The starting design is a 69-residue helical minibinder that lays its third helix across a largely helical face of a SiaC family regulatory phosphoprotein domain-containing protein from Chlorobiales. All structures and binding effects described here are computed, not measured.

Target sequence: MNNLSVNPTKTTPQISFNADSGVLEVSGQSYPESAVEFYQPIMDWLNQFFSNSTKQVELNFKLNYFNTSSSKCILNILRLFEKAHAEGKPVKVNWYHHEADEQMQETGEEFAEHLTMPFKVISFK

Starting binder sequence: NEAFIKEIKELFKEAIRITKKYGDPLDEELEKMFEYFKKYPYSYTEYQLSRLLIKLEFAIIKYEPKENQ

This is the structural model for those sequences.
Amino acid sequence: MNNLSVNPTKTTPQISFNADSGVLEVSGQSYPESAVEFYQPIMDWLNQFFSNSTKQVELNFKLNYFNTSSSKCILNILRLFEKAHAEGKPVKVNWYHHEADEQMQETGEEFAEHLTMPFKVISFK
Amino acid sequence: NEAFIKEIKELFKEAIRITKKYGDPLDEELEKMFEYFKKYPYSYTEYQLSRLLIKLEFAIIKYEPKENQ
Repeated sequence: MNNLSVNPTKTTPQISFNADSGVLEVSGQSYPESAVEFYQPIMDWLNQFFSNSTKQVELNFKLNYFNTSSSKCILNILRLFEKAHAEGKPVKVNWYHHEADEQMQETGEEFAEHLTMPFKVISFK
Repeated sequence: NEAFIKEIKELFKEAIRITKKYGDPLDEELEKMFEYFKKYPYSYTEYQLSRLLIKLEFAIIKYEPKENQ
């Protein structure tokens, strides 16, 4: 299957999903006019990937901001990974935050608290 | 945005219904939070709304397996 690559805009993150390596990255900021429309191709790609592959999958979130409508879409992505994990698929998620970004850290910790899949909150300078 | 406030209210109702149904003590906290949200829906920052939405969704998700049986 093809990779998914979406260039960032002022309101939407960069998407870099590599099907061969299983390394998936979401980076930047997210406050699109329609989060449902922006994230739908991402959900479609993930559903296809999980249907076609048993590779290890690493999802990296490197977000410095996201609005409430994006948080619902991000939660749905995480639920898809949690389902894959429950089916025995080798998944993990890394949630990166700048060391001074207490809000992003707290959000990642809340996700980690409620999910059973491997989920790490990683601080960086 | 009135449409998003309405969506949060519906999530509150569902989360309270489910937590009460399964005897989760979180129901009392959610009821207090819902009363406050109804009085002051516009007092929340984007971050606070995001965290609230996440909390409500997880309260519902916790019991989805039991709801399907």

At one end of that helix, binder E46 and S50 hydrogen-bond to target T68 and S71, while binder Y47 and R51 meet an acidic patch formed by target E106 and E110. In the middle, binder I54 and F58 face a hydrophobic area around target L75 and F111. At the far end, binder I61 and E64 reach target R79. The first helix adds contacts with target T68 and K72. This design is the current lead until a mutant replaces it.

Binder K66, near the end of the third helix, has no lasting contact with the target. What does K66L do?

Result: Predicted binding is essentially unchanged, and the mutation is not kept. Leucine also stays clear of the target, so the added hydrophobic surface probably has nothing to bury against.

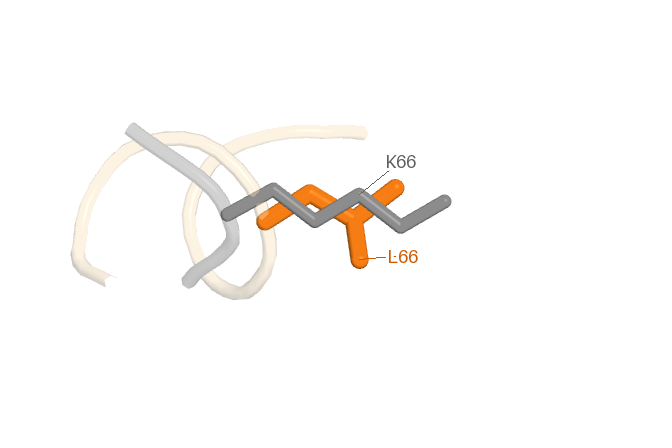
K66L, with the old side chain in gray and the new in orange; target residues, blue in close-ups, are too distant to appear here. These views use one predicted model apiece and draw its polar contacts as dashes; the text counts only contacts that most of the models share.

Binder D27 sits in the second helix, away from the interface. How does D27V, which trades a charge for a branched hydrophobic group, fare?

Result: It outperforms the starting design in silico and becomes the current lead. V27 does not touch the target, but binder E7 now rests against target K72, and binder S50 gains a backbone hydrogen bond to target T68. The benefit may be indirect, through a shift in how the helices sit.

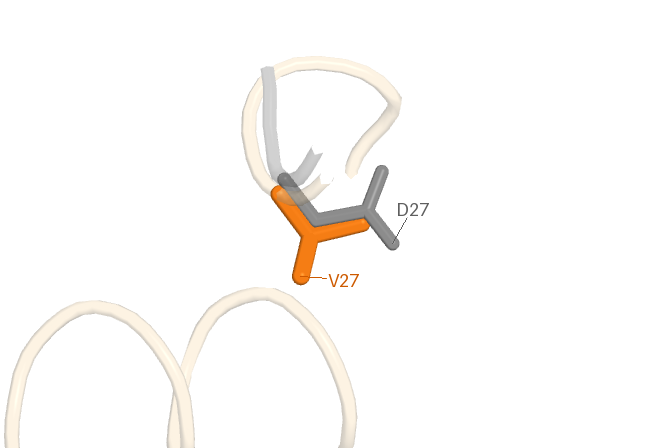
D27V, with no target residue near enough to show.

What follows from S43G, which removes the side chain of a binder loop residue that does not engage the target?

Result: Predicted affinity is about the same, so serine stays. Glycine makes no contact either. Binder E46 stops touching target N67, apparently at little cost.

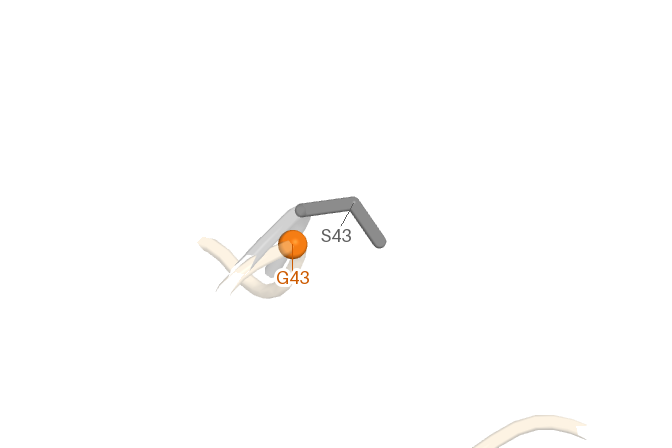
S43G, with no target residue in drawing range.

Binder A3, in the first helix, has no regular partner on the target. How does adding a negative charge with A3E affect the design?

Result: The mutant is about level with the current lead in silico and is set aside. E3 finds no partner. Binder E7 and E46 lose their close packing with target K72 and N67, respectively, without a clear penalty.

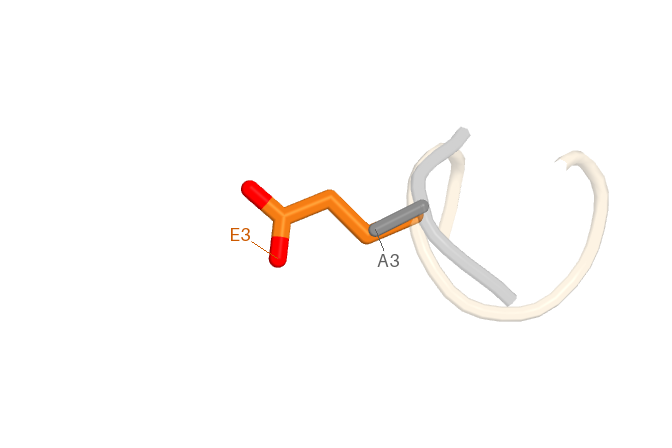
A3E, with no target residue close by.

Binder Y47, early in the third helix, lies against target Q103 and hydrogen-bonds to target E106. What happens with Y47Q?

Result: Predicted binding is reduced, and tyrosine is retained. Glutamine still touches Q103 but misses the bond to E106, and binder S50 loses its backbone bond to target T68. The longer, rigid tyrosine probably places a hydrogen-bond donor where glutamine does not.

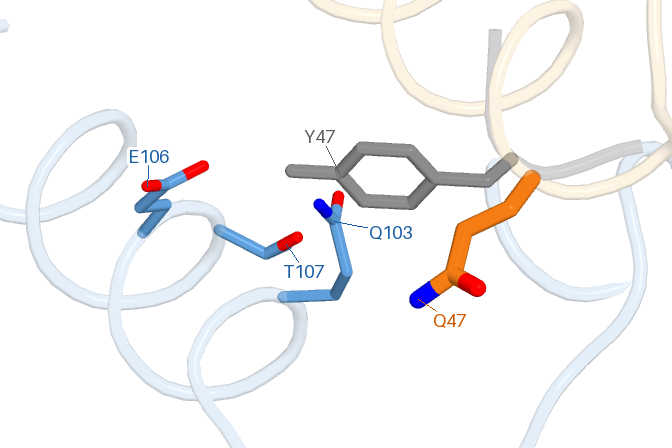
Y47Q beside target Q103, E106 and T107.

Binder P65 lies late in the third helix and makes no persistent target contact. What is the effect of P65D?

Result: The mutation is predicted to improve binding and joins D27V in the current lead. D65 remains off the interface, while binder R51 gains contact with target T107 and binder E7 eases away from target K72. Replacing proline may relax the end of the helix, though the contacts do not establish a cause.

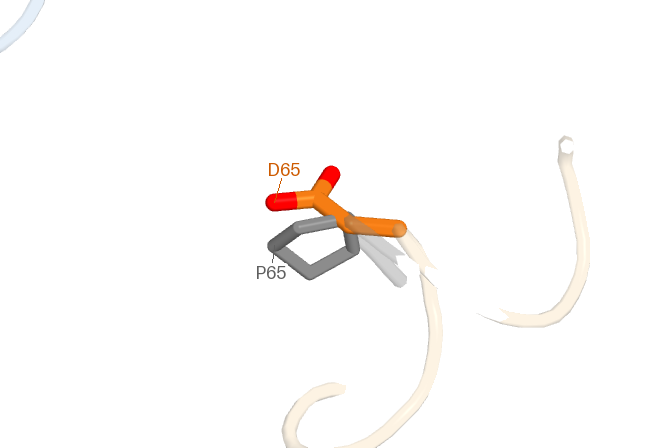
P65D, with the target too far away to draw.

Binder F58, in the third helix, nestles among target L75, F111, H114 and L115. How does F58S compare with the current lead?

Result: Predicted affinity is far lower, and the mutant is dropped. It cannot be placed reliably on the target, so its contacts are unknown. A small polar serine presumably leaves the hydrophobic pocket unfilled.

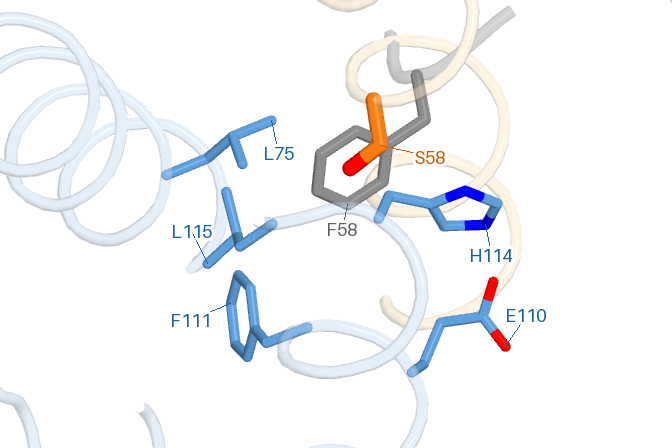
F58S with target L75, E110, F111, H114 and L115.

Binder F4, in the first helix, leans on target T68. What comes of exchanging its ring for a short acid in F4D?

Result: Predicted affinity is higher, and F4D is carried forward with D27V and P65D. Aspartate still touches T68, and binder E7 settles back against target K72. This edge of the interface seems not to need a ring, and a negative charge may suit the nearby lysine.

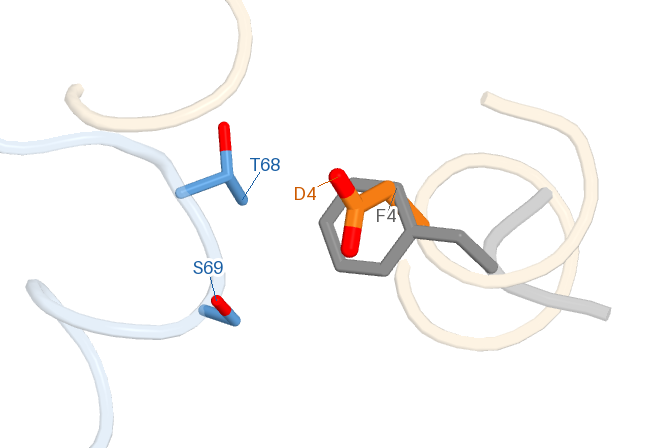
F4D next to target T68 and S69.

Binder E57, in the third helix, lies against target L75. What does making it hydrophobic with E57L achieve?

Result: The mutant underperforms in silico, so glutamate stays. Leucine touches the same L75, and the contacts do not explain the loss. One possibility is that the negative charge suits a surface bearing target K72 and R79.

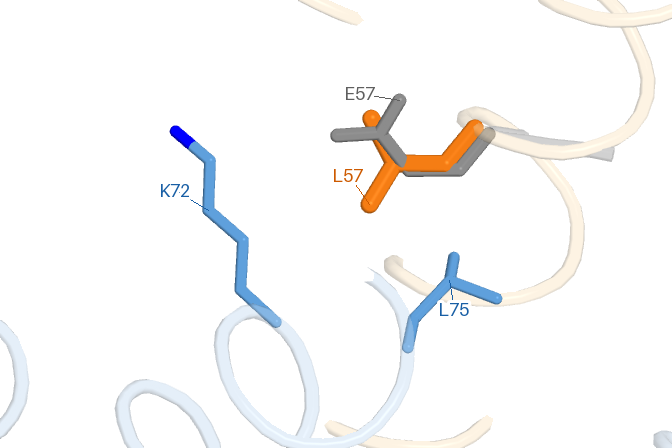
E57L near target K72 and L75.

F58T puts a small, branched side chain where the binder's ring meets target L75, F111, H114 and L115. How does it fare?

Result: Predicted binding is greatly reduced, and the current lead stands. Threonine reaches only H114. At target T68, binder E46 and S50 lose backbone hydrogen bonds, while binder D4 swaps packing for a hydrogen bond. Poor filling of the pocket may unsettle the whole helix.

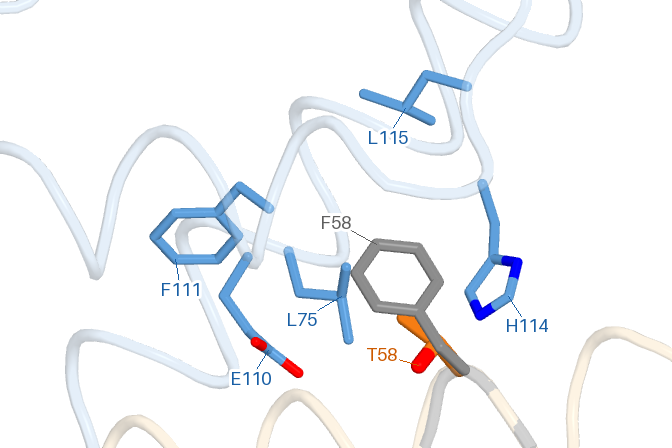
F58T facing target L75, E110, F111, H114 and L115.

Binder I54, midway along the third helix, presses against target E110 and F111. What happens with I54S?

Result: This mutant underperforms by a wide margin in silico and is discarded. Serine touches target L75 and F111, and the interface rearranges. Binder D4, Y47 and R51 gain contacts with target K72, M104 and Q103, respectively, but the bond from binder Y47 to target E106 disappears, as do backbone bonds from binder E46 and S50 to target T68. The new contacts apparently cannot replace the buried bulk of isoleucine.

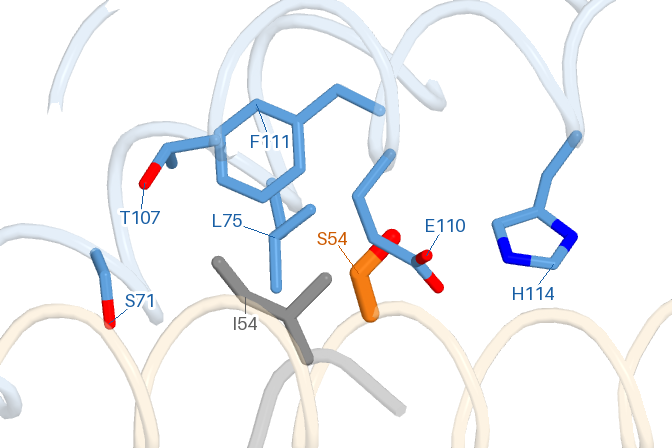
I54S among target S71, L75, T107, E110, F111 and H114.

What if F58M replaces the binder's ring, seated against target L75, F111, H114 and L115, with a flexible hydrophobic chain?

Result: The change is predicted to impair binding severely and is not adopted. Methionine reaches F111, H114 and L115 but not L75, while binder Y47 gains a hydrogen bond to the backbone of target Q103. Hydrophobicity alone seems insufficient, which suggests that the broad, flat shape of the ring matters.

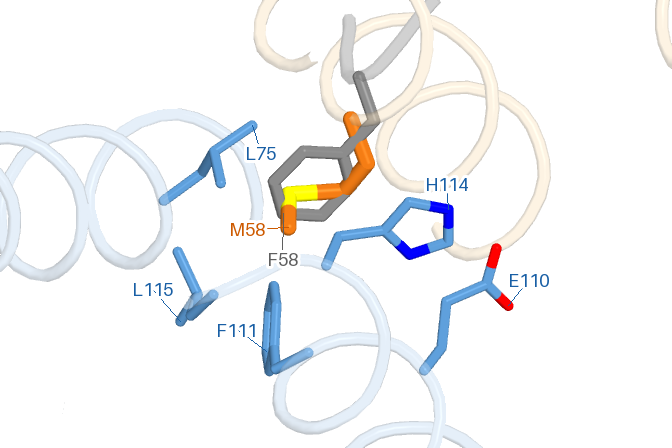
F58M alongside target L75, E110, F111, H114 and L115.

Binder I61, farther along the third helix, touches target R79. What does trimming it by one carbon with I61V do?

Result: Predicted affinity is lower, and isoleucine remains. Valine still touches R79, so the contacts offer no clear explanation. It may simply cover less of the target surface.

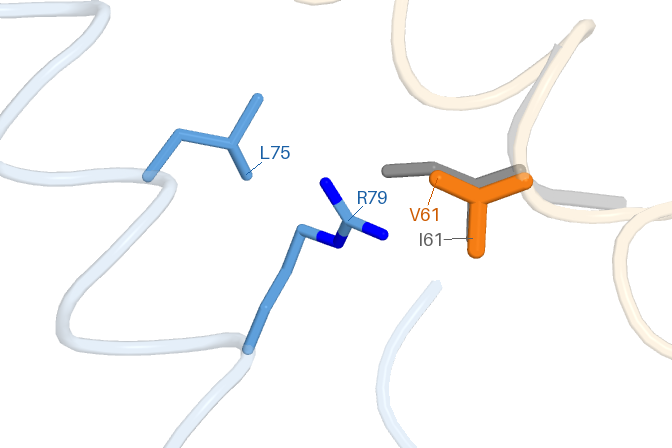
I61V near target L75 and R79.

Binder R51, in the third helix, forms salt bridges with target E106 and E110 and lies along E106 and T107. How does the design respond to R51L?

Result: Predicted binding is about unchanged, and the current lead keeps arginine. Leucine rests against both glutamates, while binder K55 forms a salt bridge with target E110 and binder I54 loses touch with that residue. The lysine may compensate for the missing charge.

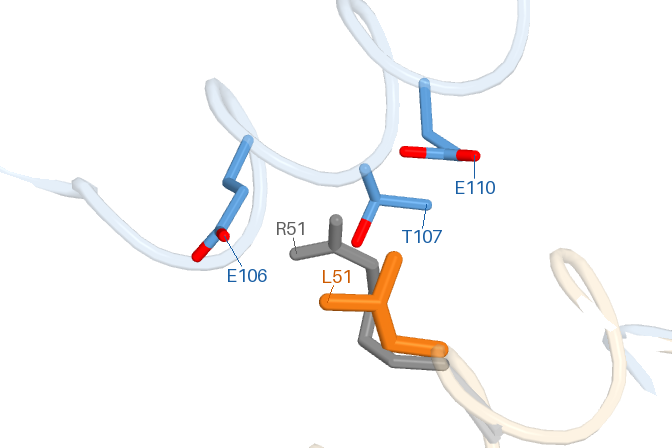
R51L with target E106, T107 and E110.

F58Y adds a hydroxyl to the binder ring that contacts target L75, F111, H114 and L115. What is the outcome?

Result: Predicted binding is reduced, though less sharply than with serine, threonine or methionine, and phenylalanine stays. Tyrosine keeps L75, F111 and H114 but loses L115. Binder E46 and S50 lose backbone bonds to target T68, although S50 gains another hydrogen bond there, and binder E7 loosens from target K72. The ring probably preserves much of the fit, with the hydroxyl shifting its seat.

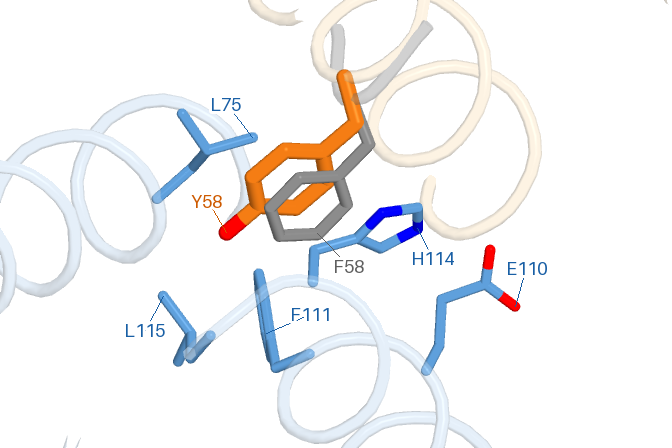
F58Y amid target L75, E110, F111, H114 and L115.

How does Y47L fare, placing a purely hydrophobic side chain where the binder's tyrosine touches target Q103 and bonds to target E106?

Result: Predicted affinity is much lower, and the mutation is rejected. Leucine touches target F66 and Q103 but cannot hydrogen-bond to E106. Binder R51 loses its salt bridge to target E110, and binder E46 and S50 lose backbone bonds to target T68. Together with Y47Q, this suggests that both the reach and the polar tip of tyrosine count.

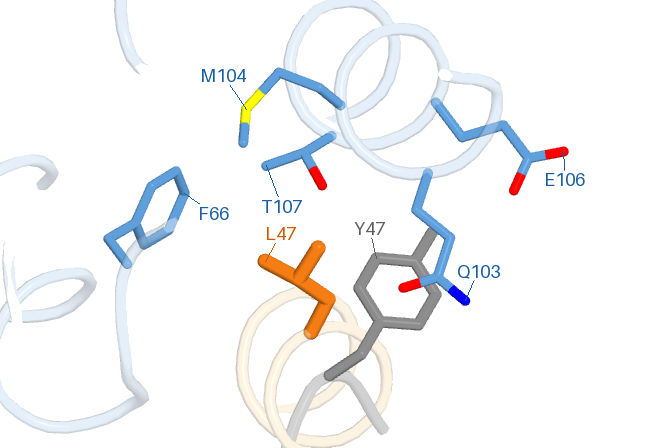
Y47L beside target F66, Q103, M104, E106 and T107.

The best design overall carries F4D, D27V and P65D. Its predicted binding is greatly improved over the start, and its interface is modelled with confidence.

Final binder sequence: NEADIKEIKELFKEAIRITKKYGDPLVEELEKMFEYFKKYPYSYTEYQLSRLLIKLEFAIIKYEDKENQ

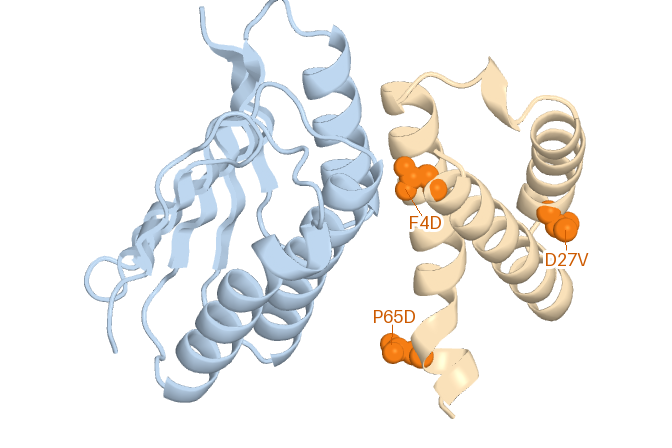
The final complex, with the target in pale blue, the binder in pale orange and the side chains changed by F4D, D27V and P65D as orange spheres.

For this target, the predictions favor a helix anchored by binder F58 and I54. Position 58 does best with phenylalanine against target L75, F111, H114 and L115, and position 54 appears to need hydrophobic bulk beside target F111. Binder position 47 favors tyrosine, which reaches target E106, while position 61 prefers isoleucine to valine and position 57 prefers glutamate to leucine. Binder R51 can give way to leucine, perhaps because another positive charge is nearby. The polar contacts of binder E7, E46, S50 and E64 with target K72, T68, S71 and R79 remain in the best design, though those binder positions are untested.

The predicted gains come from outside this core, with aspartate at binder positions 4 and 65 and valine at 27. The predictions argue against replacing the ring at 58 or adding a hydroxyl to it, making 54 small and polar, giving up tyrosine at 47, or assuming that a more hydrophobic side chain always suits the interface.